# Designing a minibinder against an archaeal 3-isopropylmalate dehydratase small subunit

The target is the small subunit of an archaeal 3-isopropylmalate dehydratase.

Target sequence: MTTKAITGKVLRIFPQDTNTDEIISGKYKYDELDLNKLAVHTFESIDPDFYTDSKQVKNPIIVSAPNFGCGSSREQAPQVIKACGVVCIIAESFARIFYRNGFNIGLPLIECAGVAEKIHRGDELRIDFENGSIGNLTTGEEYDFNPIPAFMQELLDAGGLLKYLKERGGYETD

Starting binder: SPEEILKKMEKEFMDMMIDIDKELWKQNPGLSDKEVDKLINKQLEKLLKKFLEKAKEKLKEMEQ

Structure prediction before any mutation:
């Protein structure tokens, strides 16, 4: 499966330094809750309506100011966001481990300068991975983003690391 | 089961990714963030290839 484009609607714009504890609290017993049960608590400390709203929007997109996903390196942070149905996160920058964890689970994470000031909640976006651009269908503006590293694009195209290993490891692929 | 093996490998990869990040930052204090990031990506690409080979071996063993 090749990811060429995503179309979605901006659900939220988060501030600089939105951290992993704000994404999902460390108080939960991650190994005792399945992912869908954990996801209901996504952003609950700073945005208690996030989960409910995410279920009412088709293809929700998150936009953020710099350093999204800072703090601990917990893999559950991008996992719960994806479990809410978020199809892409666009940020001015991401914390290093959060960025890579997103691709490992097949969640597209896009770095785009100035995005938090240019894009507003409710905007409809088309993300073109082939050309490295974001088209804002609401405003008519277009923004460029840096290409995703080739091996991370391979992970994204497979739908994450688990699927990559299964498919490329010898099941129905050549 | 094959799924359990691959899930363990996924977790192992993610843990090793964190270790690679920490070590390369520690070893390269004079490099820019982008330069260290390139080194990390290069190491992760190598790691992914090794993990793919492990997955092929383990899945083949289970078919026997």
């Amino acid at each position: 499966m090749t990811t060429k484009a995503i179309t979605g609607k901006v659900l939220r714009i988060f501030p600089q330094d939105t951290n992993t504890d704000e994404i999902i609290s460390g108080k939960y017993k991650y190994d005792e809750l399945d992912l869908n049960k954990l996801a209901v608590h996504t952003f609950e400390s700073i945005d208690p309506d996030f989960y409910t709203d995410s279920k009412q929007v088709k293809n929700p997109i998150i936009v953020s100011a710099p350093n999204f996903g800072c703090g601990s390196s917990r893999e559950q942070a991008p996992q719960v966001i994806k479990a809410c149905g978020v199809v892409c996160i666009i940020a001015e920058s991401f914390a290093r481990i959060f960025y890579r964890n997103g691709f490992n689970i097949g969640l597209p994470l896009i770095e785009c300068a100035g995005v938090a000031e240019k894009i507003h909640r409710g905007d409809e976006l088309r993300i073109d991975f082939e050309n490295g651009s974001i088209g804002n269908l609401t405003t008519g503006e277009e923004y460029d983003f840096n290409p995703i590293p080739a091996f991370m694009q391979e992970l994204l195209d497979a739908g994450g690391l688990l699927k990559y290993l299964k498919e490329r490891g010898g099941y129905e692929t050549d | 089961s094959p799924e359990e093996i691959l899930k363990k490998m996924e977790k192992e990869f993610m843990d090793m990714m964190i270790d690679i990040d920490k070590e390369l930052w520690k070893q390269n204090p004079g490099l820019s963030d982008k330069e260290v990031d390139k080194l990390i990506n290069k190491q992760l690409e190598k790691l992914l290839k090794k993990f793919l080979e492990k997955a092929k071996e383990k899945l083949k063993e289970m078919e026997q």

All structures and effects on binding are computed from predicted complexes, not measured.

## Design 1: M9F, E10A, L48F, F51Y

Following these substitutions, the target is predicted to be bound far less well than by the starting binder, our first reference. On binder helix 2, F48 exchanges target L155 for F151, L161 and L165, while binder L52, A55 and L59 lose contacts. The bulkier ring may unsettle this helix, although its effect is not isolated.

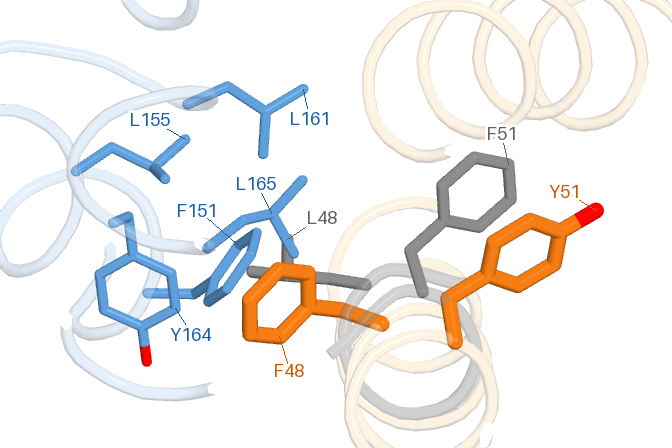
L48F and F51Y near target F151, L161 and L165, with old side chains gray, new ones orange and target residues blue. The close-ups each come from a single predicted structure, whose polar contacts are dashed; the text counts only contacts that most of the models share.

## Design 2: E10Q, D21N, L44E, E45T

This set greatly reduces predicted affinity, and no reliable binding mode emerges. D21N removes the charge that pairs with target R96, and L44E puts a carboxylate where leucine meets target F151 and R100. Either could be costly.

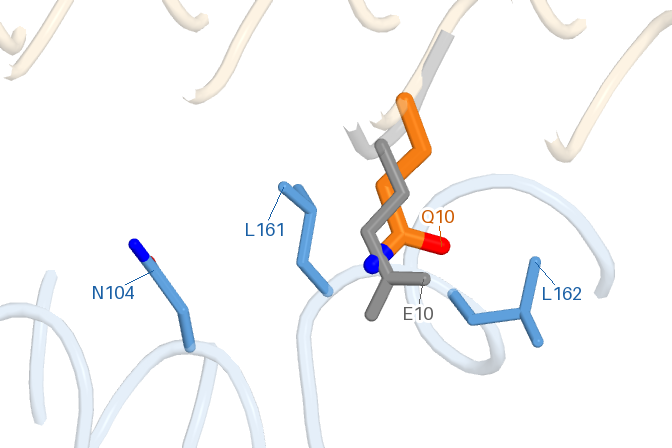
E10Q near target N104, L161 and L162, overlaid on the reference pose.

## Design 3: E10A, K11Q, L59F

The likely effect is that binding gets neither stronger nor weaker. A10 still touches target L161 and adds L162, suggesting that charge is dispensable here. F59 reaches target Y171, but binder K7, M14 and A55 lose contacts. The starting binder remains the reference.

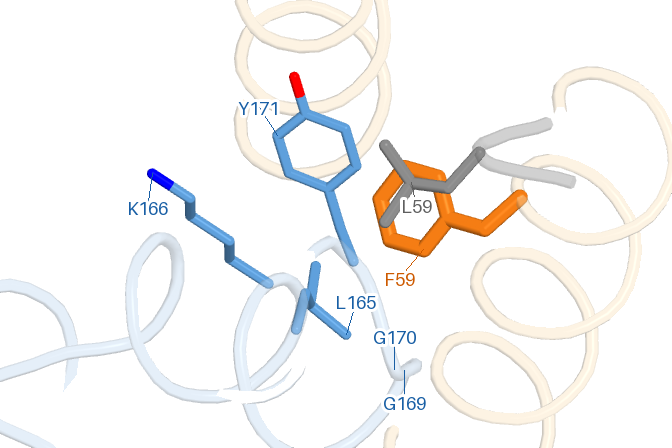
L59F beside target G169, G170 and Y171.

## Design 4: M17F, I18D, D37N, E45L

This combination probably brings a large loss in affinity. D18 trades a hydrophobic contact with target I97 for a salt bridge to R100, while N37 gives up the original bridge to that arginine. The new pairing apparently cannot offset the other changes.

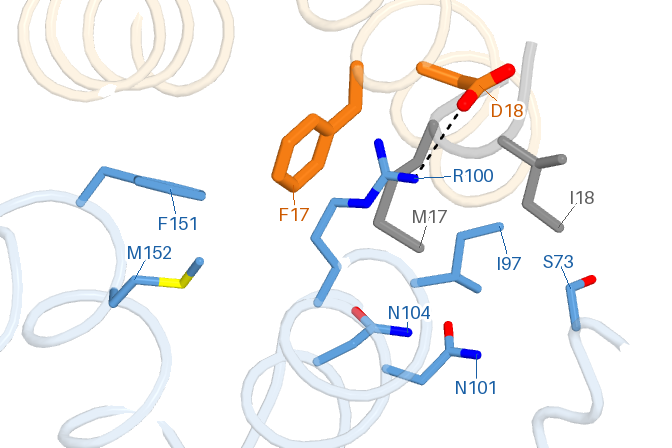
M17F and I18D near target I97 and R100.

## Design 5: E10Y, M17F, L44Y, L48W

With these aromatic residues, the target is expected to be bound much more weakly. Y10 hydrogen bonds to target N101, F17 adds I97 and Y44 adds M152. However, the binder shifts, and its L6, K7 and F13 lose their original partners. The rings may be too large for the original fit.

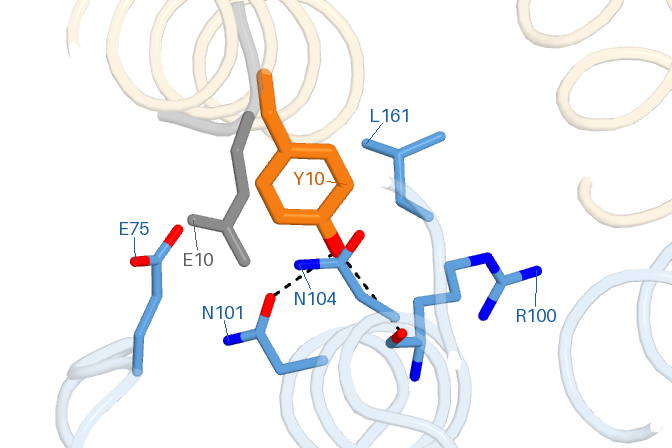
E10Y near target E75, N101 and L161, with the old binder overlaid on the new pose.

## Design 6: P2Q, F51T, E63R

These substitutions enhance predicted affinity. Positions 2 and 63, at the binder's two ends, previously make no lasting contact. Now Q2 lies against target Y171 and hydrogen bonds to the E172 backbone, while R63 bonds to the G170 backbone and forms a salt bridge with E172. The smaller T51 settles against target L165.

Securing the target's terminal loop plausibly explains the gain, though no substitution is tested alone. This design becomes the reference.

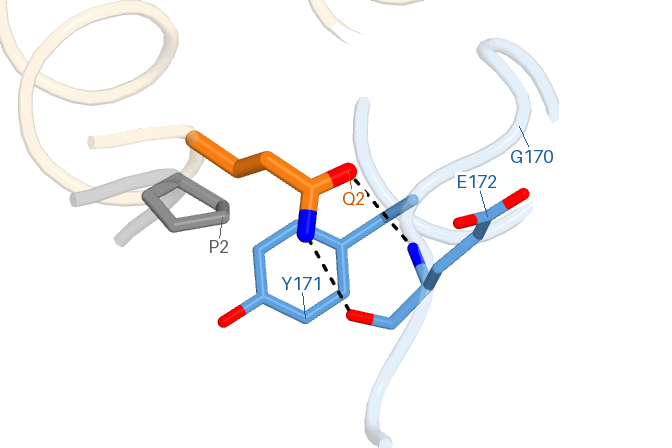
P2Q beside target G170, Y171 and E172.

## Design 7: F13L, L48F, L59I

Binding is likely to get much weaker. L13 keeps target L161, but F48 exchanges Y164 for L161, and I59 loses G169. Binder N41 and L44 also separate from target F151, again suggesting that a ring at position 48 disturbs helix 2.

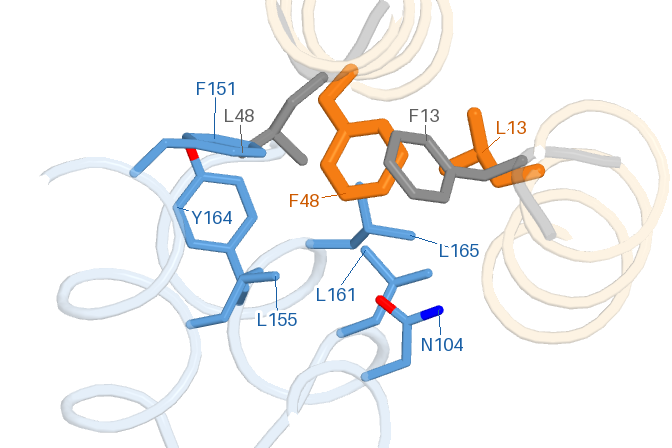
L48F and F13L near target F151, L155, L161 and Y164.

## Design 8: Q2Y, E3M, E45L

The probable result is a loss in affinity. Y2 retains target Y171 but lacks the hydrogen bond to the E172 backbone. M3 replaces a salt bridge to target K166 with nonpolar contacts to L162 and K166, while L45 keeps F151. A looser hold on the loop may contribute.

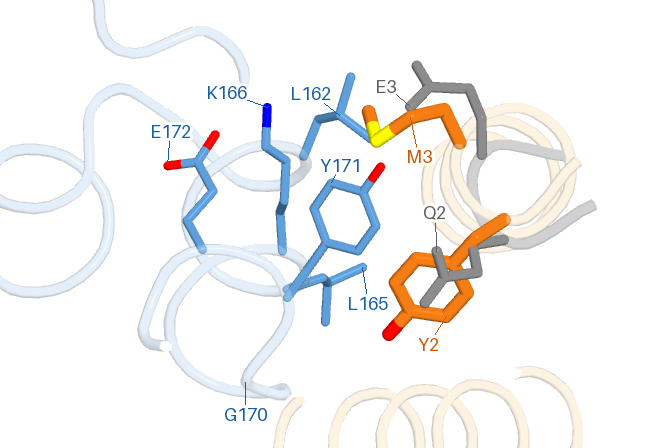
Q2Y and E3M near target L162, K166, Y171 and E172.

## Design 9: E3M, F13Y, M14K, W25R

Following these helix 1 substitutions, the target is predicted to be bound better. M3 rests against target L162, K166 and Y171, Y13 keeps L161, and K14 adds a salt bridge to E75, which methionine can only touch. R25 gives up tryptophan's contact with target R96 and sits near R100, a like charge. Meanwhile, binder D21 switches its salt bridge to R100, and D37 gains one to R96.

Improved charge pairing may account for the gain. Since E3M also appears in design 8, its own contribution is uncertain. All four substitutions enter the new reference.

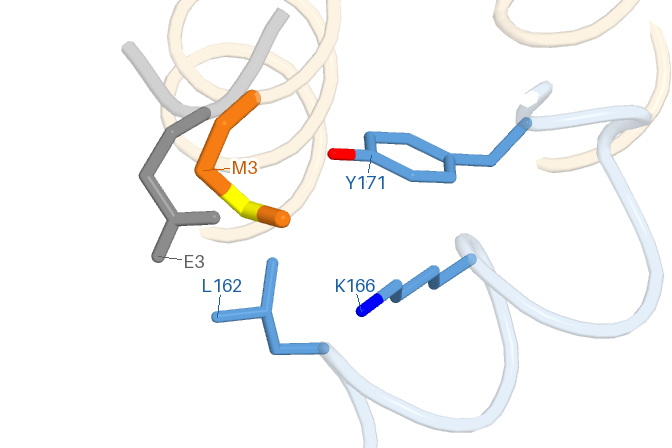
E3M beside target L162, K166 and Y171.

## Design 10: N41Y, L52N, L59V

These helix 2 substitutions sharply reduce modelled affinity, and the binder docks differently. Y41 leaves target F151 for the region around R168, N52 abandons Y164, L165 and R168, and V59 loses contact. Making position 52 polar may remove a hydrophobic anchor.

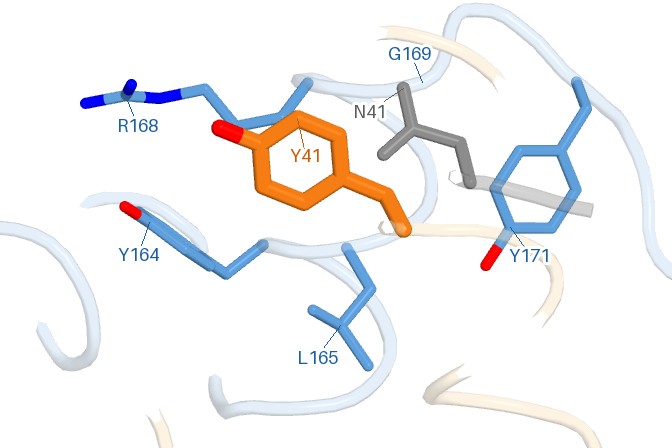
N41Y near target L165, R168, G169 and Y171, with the old binder overlaid on the new pose.

## Design 11: E10R, E45R, T51Q

The expected effect is much weaker binding, again in a different pose. Neither arginine holds the target, whereas the glutamates touch target L161, L162 and F151. Q51 leaves L165 and only grazes F151. Added positive charge may suit this surface poorly, given its arginines and lysine.

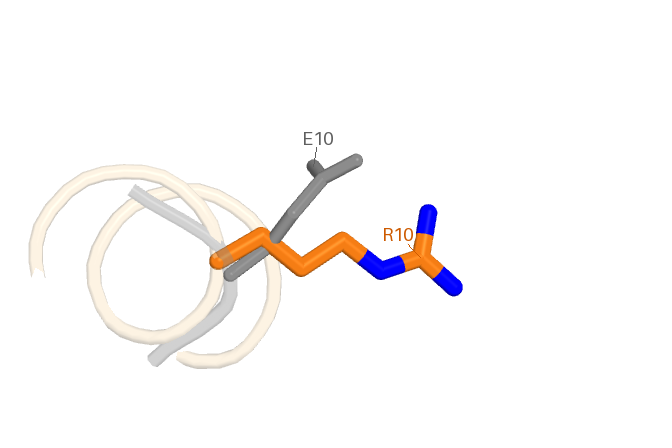
E10R, with the old binder overlaid on the new pose and no target residue close enough to draw.

## Design 12: L6I, K14A, D21E, L52K

A large loss in affinity is probable, and the binder cannot be placed reliably. A14 cannot pair with target E75, while K52 introduces a positive charge where leucine meets Y164, L165 and R168. Both are plausible liabilities.

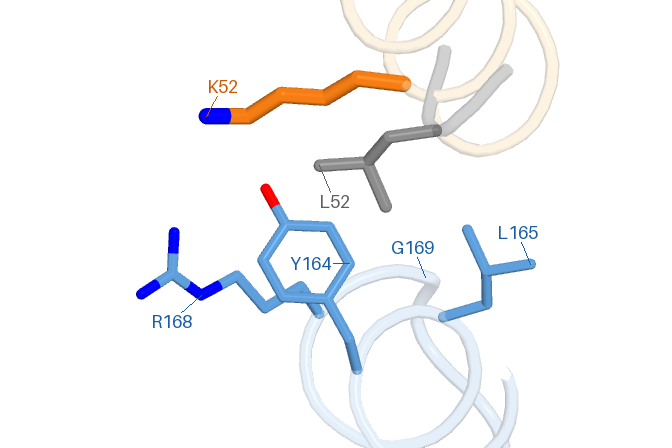
L52K near target Y164, L165 and R168, overlaid on the reference pose.

## Design 13: K7H, L44M, L48M, L59A

With this set, the target is predicted to be bound far less well. H7 keeps target L162, but M44 trades R100 for M152, M48 trades L155 for L165, and A59 trades G169 and G170 for Y171. Hydrophobicity alone seems insufficient, so leucine's shape may matter along helix 2.

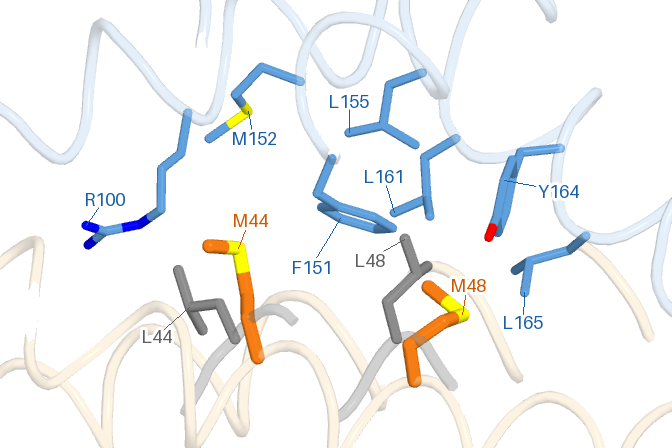
L48M and L44M near target F151, M152, Y164 and L165.

## Design 14: R25K, E45S, R63Y

These substitutions greatly reduce predicted affinity and shift the binder. Y63 lies by target R96 and R100, having left G170 and E172, while K25 and S45 make no stable contact. Binder Q2, M3 and L6 also lose loop contacts, consistent with R63 helping to secure this end.

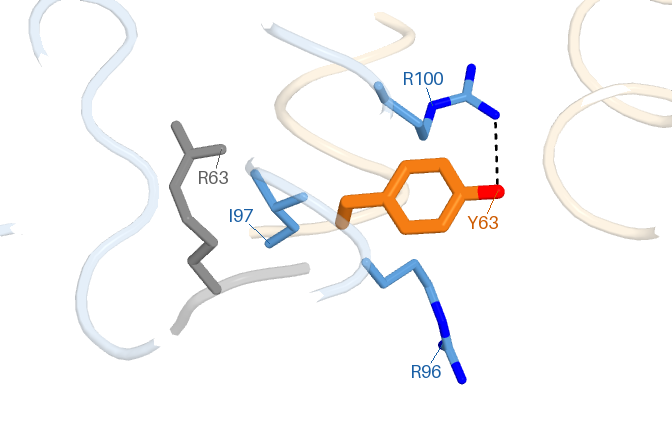
R63Y near target R96 and R100, with the old binder overlaid on the new pose.

## Design 15: N41S, E45F, A55Y

Binding is expected to become much weaker. S41 and F45 both lose target F151, and Y55 finds no partner where alanine brushes G169. Binder Q2 also loses its hydrogen bond to the E172 backbone. The contacts do not reveal which substitution is responsible.

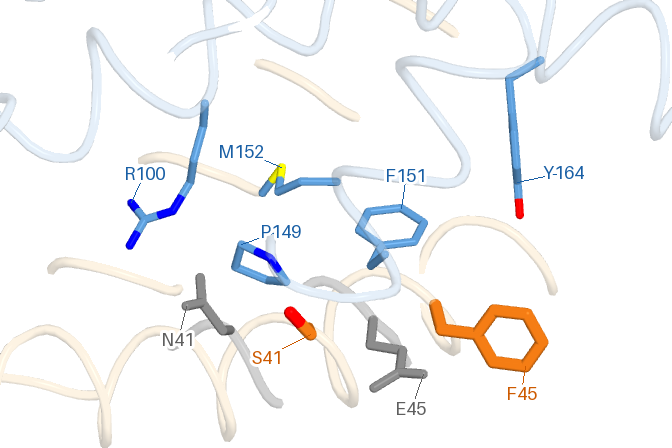
N41S and E45F near target P149, F151 and M152.

## Design 16: L6M, Y13K, L52P

The prediction is a steep loss in affinity, with no dependable pose. K13 places a charge where tyrosine touches target L161. P52 removes the leucine facing target Y164 and L165, and probably distorts helix 2, since proline cannot donate a backbone hydrogen bond.

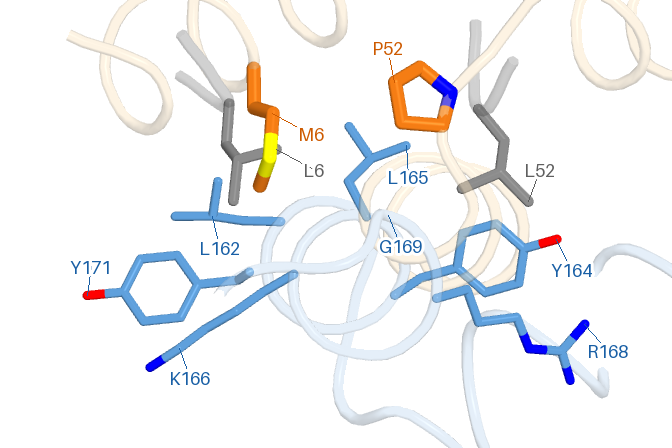
L6M and L52P near target Y164, L165 and Y171, overlaid on the reference pose.

## The resulting binder

Design 9 is the best overall, with a confidently modelled interface and better predicted binding than the start. It carries P2Q, F51T and E63R from design 6, plus E3M, F13Y, M14K and W25R.

Final sequence: SQMEILKKMEKEYKDMMIDIDKELRKQNPGLSDKEVDKLINKQLEKLLKKTLEKAKEKLKEMRQ

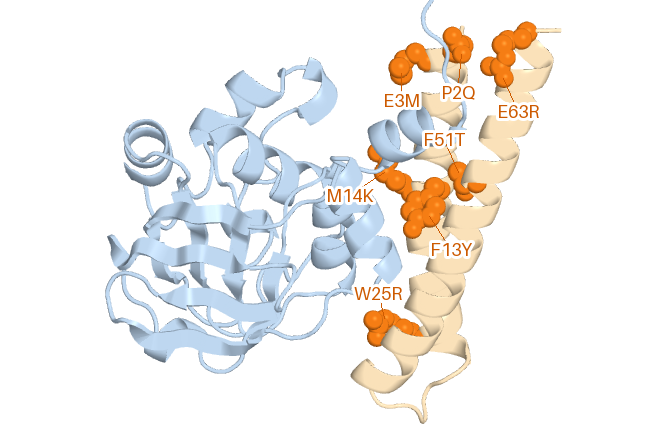
The final complex, with the target pale blue, the binder pale orange and side chains that differ from the start as orange spheres.

## What this target wants

Because the substitutions come in groups, preferences at single positions are inferences. The predictions favor a hydrophobic core, with binder L44, L48 and L52 covering target F151, L155, Y164 and L165. Binder L6 and an aromatic residue at 13 extend this core to target Y171 and L161, while I18 covers I97.

Around the core, they favor matched polar groups. Binder D21 and D37 meet target R96 and R100, K14 pairs with E75, and Q2 and R63 hold the G170–E172 loop. Every design that replaces binder E45, beside target F151, also fares worse, although the contacts do not explain why.

The predictions argue against aromatic bulk at binder positions 44 and 48, polar residues or proline at 52, and shortening L59. Above all, they favor adding contacts at the edges while preserving the fit of the core.